The antibody Fv covers a mostly helical surface on a putative pterin-4-alpha-carbinolamine dehydratase from Bacteroidota. The site takes in the target's N-terminal tail, the helical stretch and loop that follow, and one face of the C-terminal helix, mixing exposed leucines and prolines with charged side chains. The structures and binding effects described here are a prediction model's presumably reasonable guesses, and none has been measured.

Target sequence: MKPVLTDSELHLAIPTLKAWKIENDHLVKHFRFDDFSEAFAFMSRVALLSEKLNHHAHWLAVYNKVSLSLQTHEAGGITEKDLEFARMVDDFAD

Starting design: VH: EVQLVESGGGLVQPGGSLRLSCAASGYTFKSYLMHWVRQAPGKGLEWIGGIVARNGETIFSPKFKGRFTISADTSKNTAYLQMNSLRAEDTAVYYCARGLIALLFEYWGQGTLVTVSS VL: DIQMTQSPSSLSASVGDRVTITCRASSSDKDITVHWYQQKPGKAPKLLIYSASTLESGVPSRFSGSRSGTDFTLTISSLQPEDFATYYCQQSSDTATFGQGTKVEIK

Structure prediction before any mutation:
Amino acid sequence: MKPVLTDSELHLAIPTLKAWKIENDHLVKHFRFDDFSEAFAFMSRVALLSEKLNHHAHWLAVYNKVSLSLQTHEAGGITEKDLEFARMVDDFAD
Amino acid sequence: EVQLVESGGGLVQPGGSLRLSCAASGYTFKSYLMHWVRQAPGKGLEWIGGIVARNGETIFSPKFKGRFTISADTSKNTAYLQMNSLRAEDTAVYYCARGLIALLFEYWGQGTLVTVSS
Amino acid sequence: DIQMTQSPSSLSASVGDRVTITCRASSSDKDITVHWYQQKPGKAPKLLIYSASTLESGVPSRFSGSRSGTDFTLTISSLQPEDFATYYCQQSSDTATFGQGTKVEIK
Repeated sequence: MKPVLTDSELHLAIPTLKAWKIENDHLVKHFRFDDFSEAFAFMSRVALLSEKLNHHAHWLAVYNKVSLSLQTHEAGGITEKDLEFARMVDDFAD
Repeated sequence: EVQLVESGGGLVQPGGSLRLSCAASGYTFKSYLMHWVRQAPGKGLEWIGGIVARNGETIFSPKFKGRFTISADTSKNTAYLQMNSLRAEDTAVYYCARGLIALLFEYWGQGTLVTVSS
Repeated sequence: DIQMTQSPSSLSASVGDRVTITCRASSSDKDITVHWYQQKPGKAPKLLIYSASTLESGVPSRFSGSRSGTDFTLTISSLQPEDFATYYCQQSSDTATFGQGTKVEIK
């Protein structure tokens, strides 16, 4: 099981991510798209990533807005698995 | 696969300058810290500092703050270590290193030797 | 400033022996953890254990790490010929600091 990251590790990692923040022991990012079709396409890519990594985010979608909230449930906090997930999501925009 | 390749090492006189390069491949360069670590011959490892390529922010060991400059060129996936006013004690193998966790050095280059000698 | 005092500086052991290497952090005031590296002559260091006790992928299970307060331990349960190397601990907080190293020689 991957270890929960220390506060120092999290604070040093945040600047390497594209606008992710720490909220309630979760790594959180909010996305806005032109319309529902683009939001759904994004959610579809997130779903495929989740299957590939066997790691799943909490997500909420309203029309053109998607929020992702990442944590490693079995560890009870943010781990390197959450960082890997976030980095790969950031790569979608690139 | 992640690969790091240092270059730019060599012989330099005391008081001289040298710029080392670390060419990175196999991952998204902007998404990780890149670090410089050195090892004097027969001695232990010393962390110099690191850079976030995404925004150019640097962190340094207190020992090296103000002595060296770290920079990155995201168009070339390359980090640099600029060393000025070099002294004999700066003779070392210089490595670049990267990892998933900010101050964890999971991937290392092969190192480049810098010799500071009259 | 967090300093890491690593002991012993060197040791000799036979194949099959249990080897223990210790690092002590100079302070517990910060949220720190420790990583362990192996370095063979002429090569870059190789990560063995991170976050005190997590084994890096591909590292043999004879390597383990533990923590008690500011004391961190690397253990090799049954030393193999390929384990001849120098081992370093490295504290991770808002800075990184390495111990001075432990050279392990096979008799």

Numbering runs sequentially along each chain. Antibody residues are marked heavy-chain or light-chain, and all others belong to the target. Each variant is built on and compared with the incumbent, the best design so far.

The first change is heavy-chain R54→Y in CDR-H2, where the arginine hydrogen-bonds to the backbone of T16 and lies against L17 and K18. It is predicted to weaken binding greatly. The model cannot place the antibody reliably, perhaps because a rigid ring cannot reproduce the arginine's reach to that backbone.

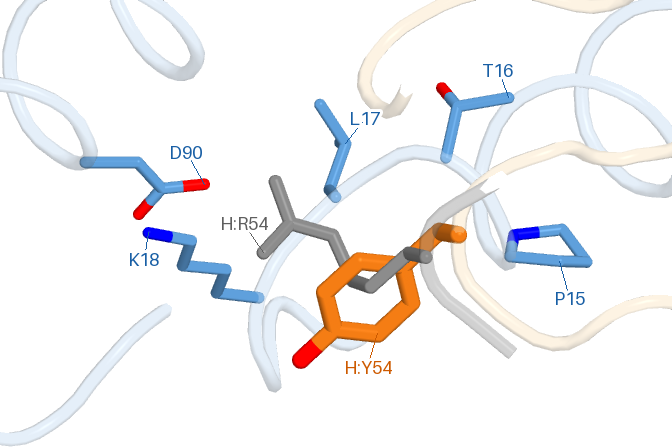
Heavy-chain R54→Y, with the old side chain in gray, the new one in orange, and target residues including T16, L17 and K18 in blue. Each close-up shows one of several predicted models, with close polar atoms joined by dashes; the text goes by what most predictions agree on, which may be fewer bonds.

Light-chain D31→A removes a CDR-L1 carboxylate that rests on T6, close to the similarly charged D7. By the model, this variant is less likely to bind. The alanine only grazes S8, and heavy-chain R54 loses contact with L17 and K18. Any relief of charge repulsion seems to be outweighed by lost contact.

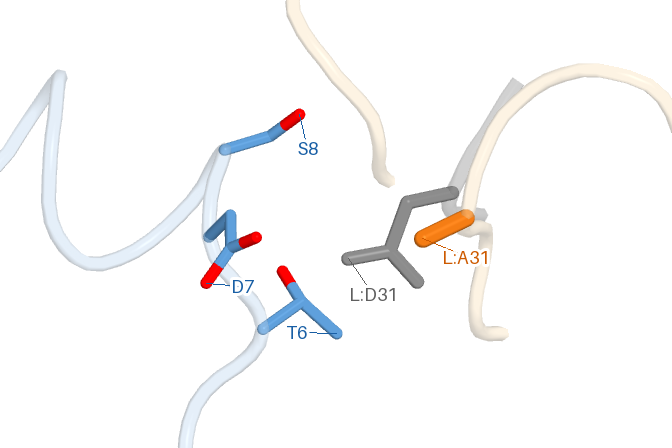
Light-chain D31→A beside target T6, D7 and S8.

Heavy-chain S31→I comes paired with light-chain Y50→H. The CDR-H1 serine sits against R87 and makes backbone hydrogen bonds to T16 and R87, while the framework tyrosine hydrogen-bonds to K2 and E80 and leans on P3 and E80. The pair is predicted to be severely damaging. No dependable binding arrangement emerges, and the harm cannot be assigned to either change.

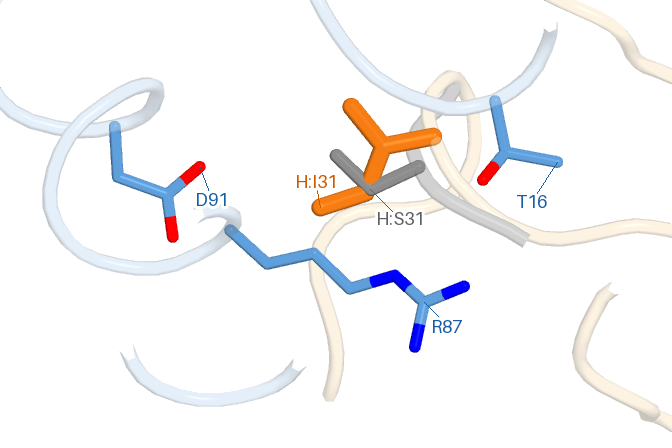
Heavy-chain S31→I, laid onto the earlier design's pose, with target T16, R87 and D91.

Light-chain Y50→V alters only the tyrosine that contacts K2, P3 and E80. The variant is predicted to bind far more weakly, and its position on the target is uncertain. Valine has neither the ring nor the hydroxyl, which suggests that the tyrosine's combination of packing and hydrogen bonding anchors this end of the site.

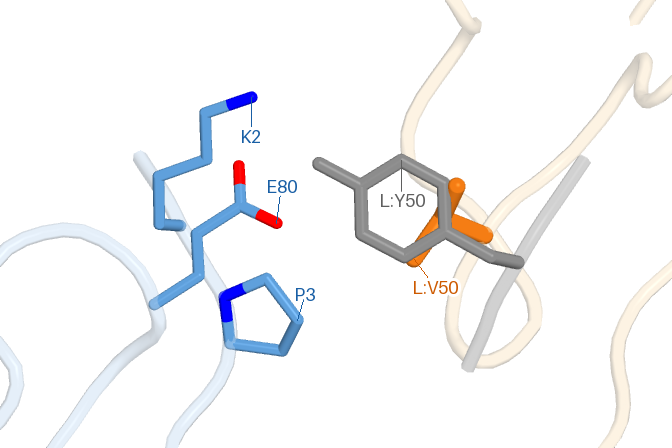
Light-chain Y50→V near target K2, P3 and E80.

In CDR-H3, heavy-chain A102→Y enlarges a residue that sits directly on L12. The model makes this antibody much less likely to bind and finds no convincing way to seat it. The space against the helix probably fits a methyl group but not an aromatic ring.

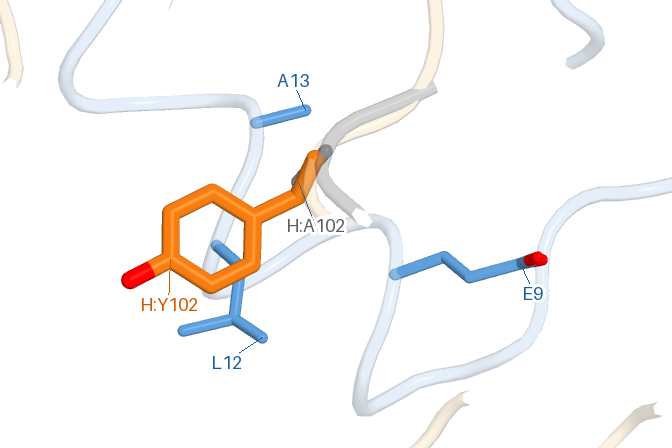
Heavy-chain A102→Y with target E9, L12 and A13.

Heavy-chain R54→L and light-chain D31→Y together replace the arginine along T16, L17 and K18 and the aspartate on T6. A large loss of binding is predicted. The modelled complex is too uncertain to show new contacts. Leucine cannot supply the arginine's hydrogen bond, but either change could be responsible.

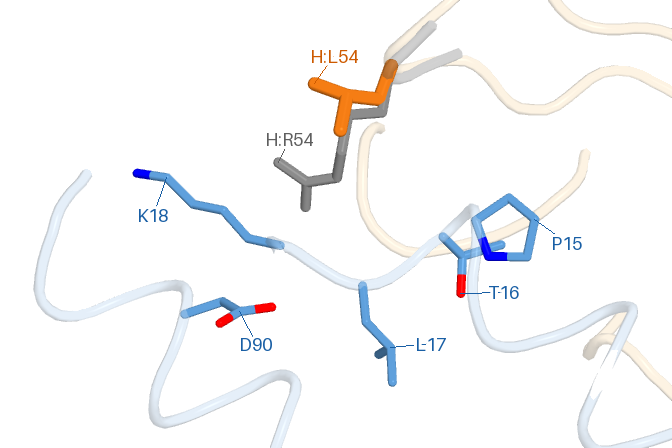
Heavy-chain R54→L, laid onto the earlier design's pose, beside target T16, L17 and K18.

Heavy-chain V52→I adds one carbon to a CDR-H2 side chain resting on P15 and T16. This is predicted to strengthen binding, and the variant becomes the incumbent. The isoleucine touches the same residues, while heavy-chain R54 loses its contact with K18. A snugger nonpolar fit is plausible, though the contacts alone do not explain the gain.

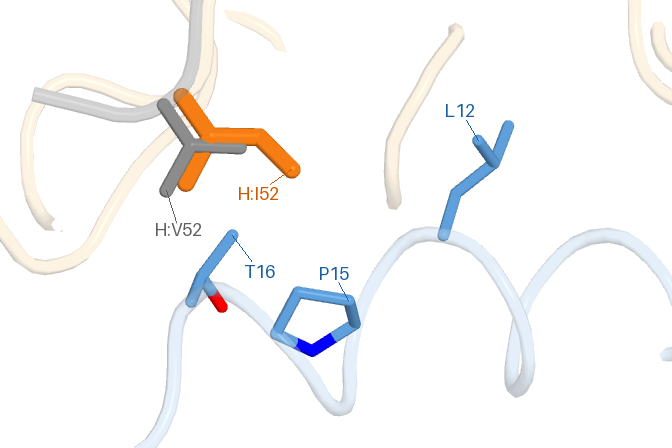
Heavy-chain V52→I with target L12, P15 and T16.

Light-chain S92→D puts an acid in CDR-L3 where the serine just brushes E9. The change is predicted to be very damaging. The aspartate presses against E9, so repulsion between the carboxylates is the likely cause.

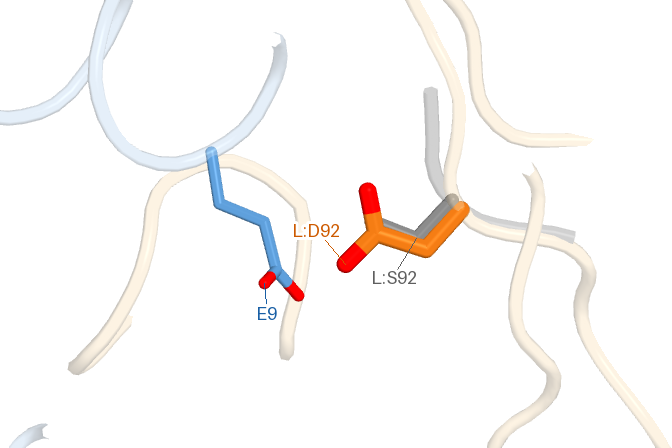
Light-chain S92→D next to target E9.

Heavy-chain I101→P is combined with light-chain Y50→R. In the incumbent, the CDR-H3 isoleucine touches L5, E9 and E80, and the tyrosine engages K2, P3 and E80. This variant is predicted to bind more weakly. Proline keeps the isoleucine's partners, and arginine forms a salt bridge with E80, but it gives up P3 and the tyrosine's hydrogen bonds and brings positive charge near K2. Heavy-chain S31 also loses its backbone hydrogen bonds. These costs may outweigh the salt bridge, although the two changes cannot be judged separately.

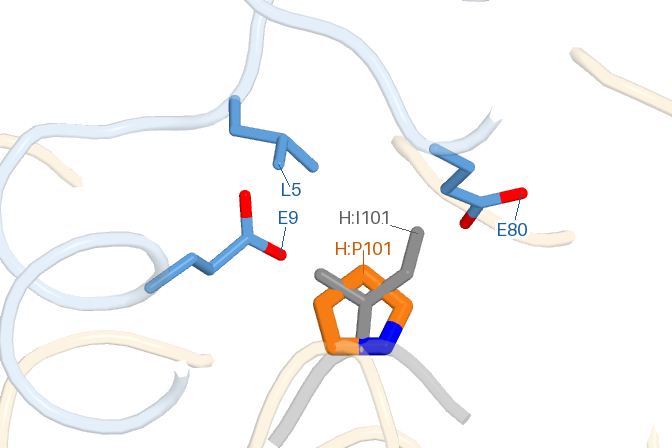
Heavy-chain I101→P among target L5, E9 and E80.

Heavy-chain Y32→E exchanges a CDR-H1 ring lying against R87 for an acid. It is predicted to be tolerated, with no clear gain, so the incumbent stays. The glutamate forms a salt bridge with R87, while heavy-chain L33 loses contact with T16. Charge pairing appears roughly to repay the lost packing.

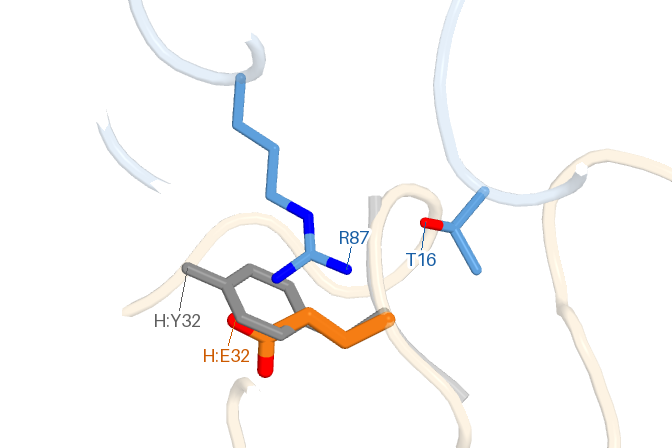
Heavy-chain Y32→E with target T16 and R87.

Heavy-chain Y32→R replaces the same ring on R87, alongside heavy-chain N55→L at a CDR-H2 position that hardly reaches P15. Binding is much less likely by the model, which gives no trustworthy placement. An arginine facing R87 could be repelled, but the leucine's share in the result is unknown.

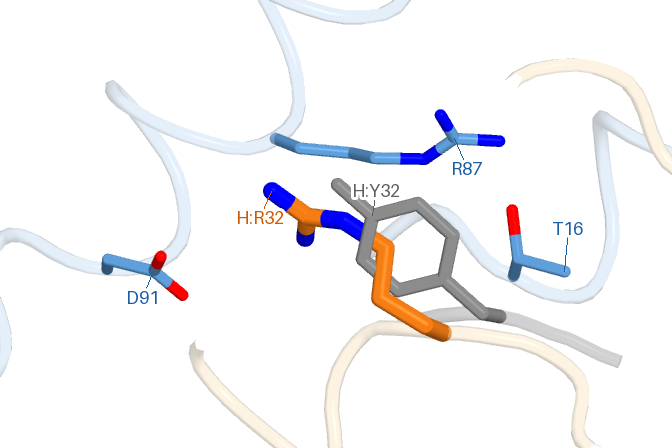
Heavy-chain Y32→R near target T16, R87 and D91.

Heavy-chain A53→I and heavy-chain I101→V are made together. The alanine has no consistent contact with the target, whereas the isoleucine meets L5, E9 and E80. The variant is predicted to bind more tightly, and both changes carry forward. Heavy-chain I53 still makes no lasting contact, and heavy-chain V101 keeps L5 and E9 while trading E80 for L83. Heavy-chain R54 gains packing against T16, as does heavy-chain A102 against E9. The loops may settle better on the helix, but neither change can take the credit alone.

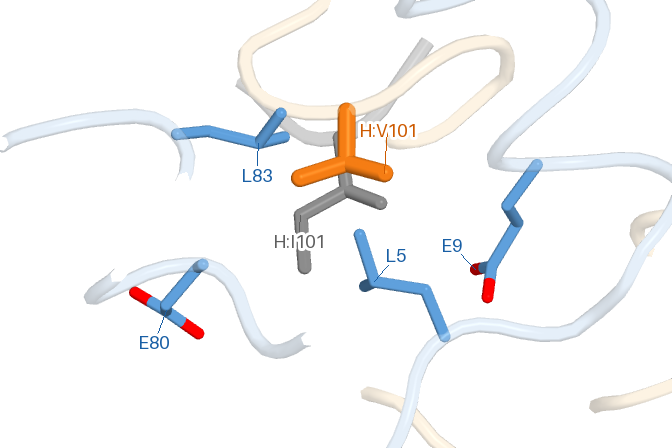
Heavy-chain I101→V with target L5, E9, E80 and L83.

Light-chain D31→K reverses the charge of an aspartate that, in this incumbent, touches T6 and hydrogen-bonds to S8 and to the backbone of D7 and S8. It is predicted to weaken binding sharply. The lysine finds no stable partner, despite the nearby D7. Aspartate is well suited to accepting hydrogen bonds from exposed backbone amides at the start of a helix, a role that could explain why both alanine and lysine fare worse.

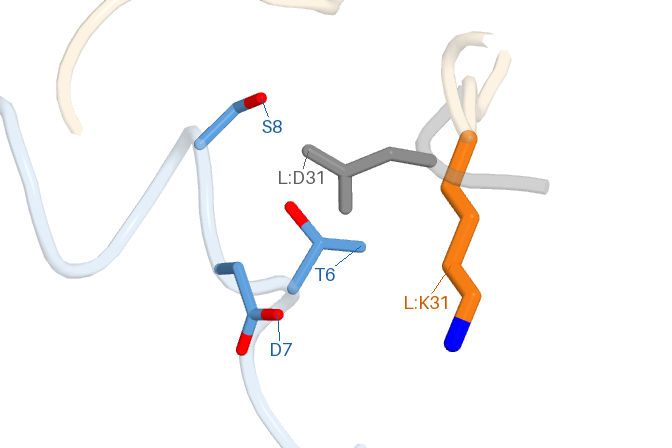
Light-chain D31→K beside target T6, D7 and S8.

Heavy-chain S31→F places a large ring where the serine touches R87 and bonds through its backbone to T16 and R87. Weaker binding is predicted. The phenylalanine spreads over R87, D90 and D91, and heavy-chain K30 gains a salt bridge with D94. However, the backbone bond to R87 disappears, as does the contact between heavy-chain L33 and T16. The extra bulk probably disturbs a loop position worth more than the added surface.

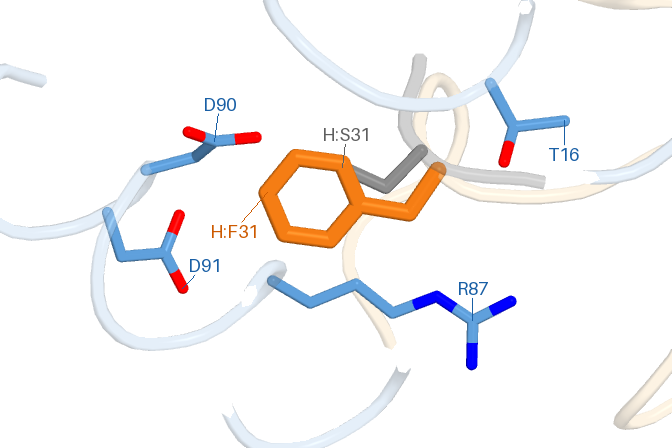
Heavy-chain S31→F with target T16, R87, D90 and D91.

Heavy-chain L100→K introduces a positive charge at a CDR-H3 residue whose contact is a backbone hydrogen bond to R87. The change is predicted to be advantageous and joins the incumbent. Lysine retains that bond, lies along E80 and forms a salt bridge with it. This apparently more than offsets the contacts lost between heavy-chain I52 and T16, and between E9 and heavy-chain V101 and A102.

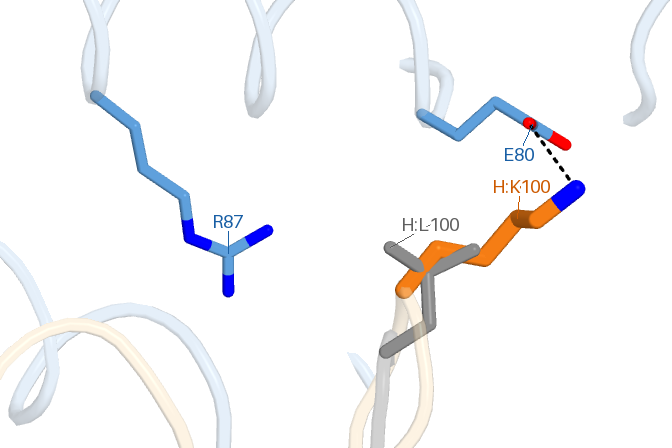
Heavy-chain L100→K with target E80 and R87.

Light-chain T54→A shortens a CDR-L2 residue resting on P3, while light-chain S93→Y enlarges a CDR-L3 residue that skims S8 and L12. Predicted binding is essentially unchanged, and neither change is kept. The alanine still meets P3 and the tyrosine only brushes S8, suggesting some freedom at these positions, unless opposing effects cancel.

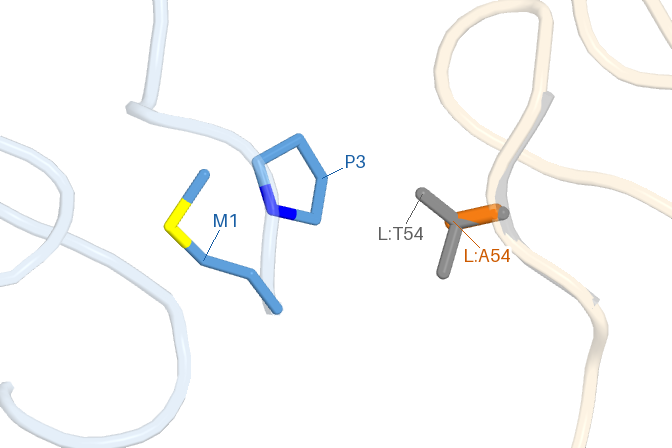
Light-chain T54→A near target M1 and P3.

The best design overall carries heavy-chain V52→I, A53→I, L100→K and I101→V, with the light chain unchanged. By the model, it is far more likely to bind than the starting design, and its interface is predicted with confidence.

Final design: VH: EVQLVESGGGLVQPGGSLRLSCAASGYTFKSYLMHWVRQAPGKGLEWIGGIIIRNGETIFSPKFKGRFTISADTSKNTAYLQMNSLRAEDTAVYYCARGKVALLFEYWGQGTLVTVSS VL: DIQMTQSPSSLSASVGDRVTITCRASSSDKDITVHWYQQKPGKAPKLLIYSASTLESGVPSRFSGSRSGTDFTLTISSLQPEDFATYYCQQSSDTATFGQGTKVEIK

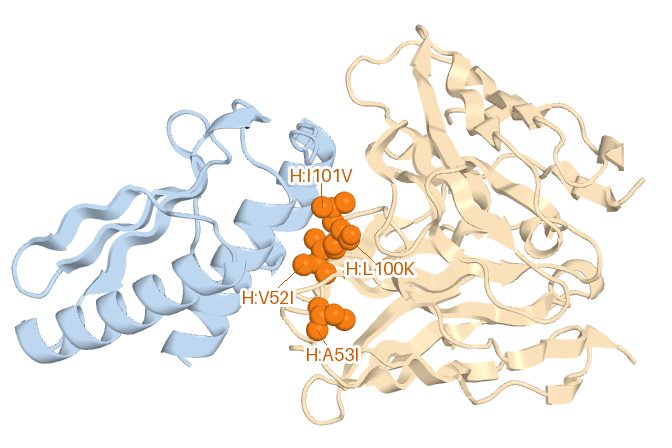
The whole final complex, with the target in pale blue, the antibody in pale orange, and side chains that differ from the start as orange spheres.

On this target, the predictions favor polar anchors around a closely fitted nonpolar center. The anchors are heavy-chain R54 reaching the T16 backbone, light-chain D31 accepting hydrogen bonds at D7 and S8, and light-chain Y50 spanning K2, P3 and E80. Along the C-terminal helix, they favor a lysine at heavy-chain 100 to pair with E80, a small residue at heavy-chain 31 that preserves the backbone bond to R87, and either tyrosine or glutamate at heavy-chain 32. In the center, they favor aliphatic side chains: isoleucine at heavy-chain 52 against P15, alanine at heavy-chain 102 against L12, and valine at heavy-chain 101 against L5, the last supported only in combination with heavy-chain I53. They argue against large rings at heavy-chain 31 and 102, an acid facing E9, and probably positive charges beside K2 or R87. New salt bridges look most promising where the existing hydrogen bonds survive.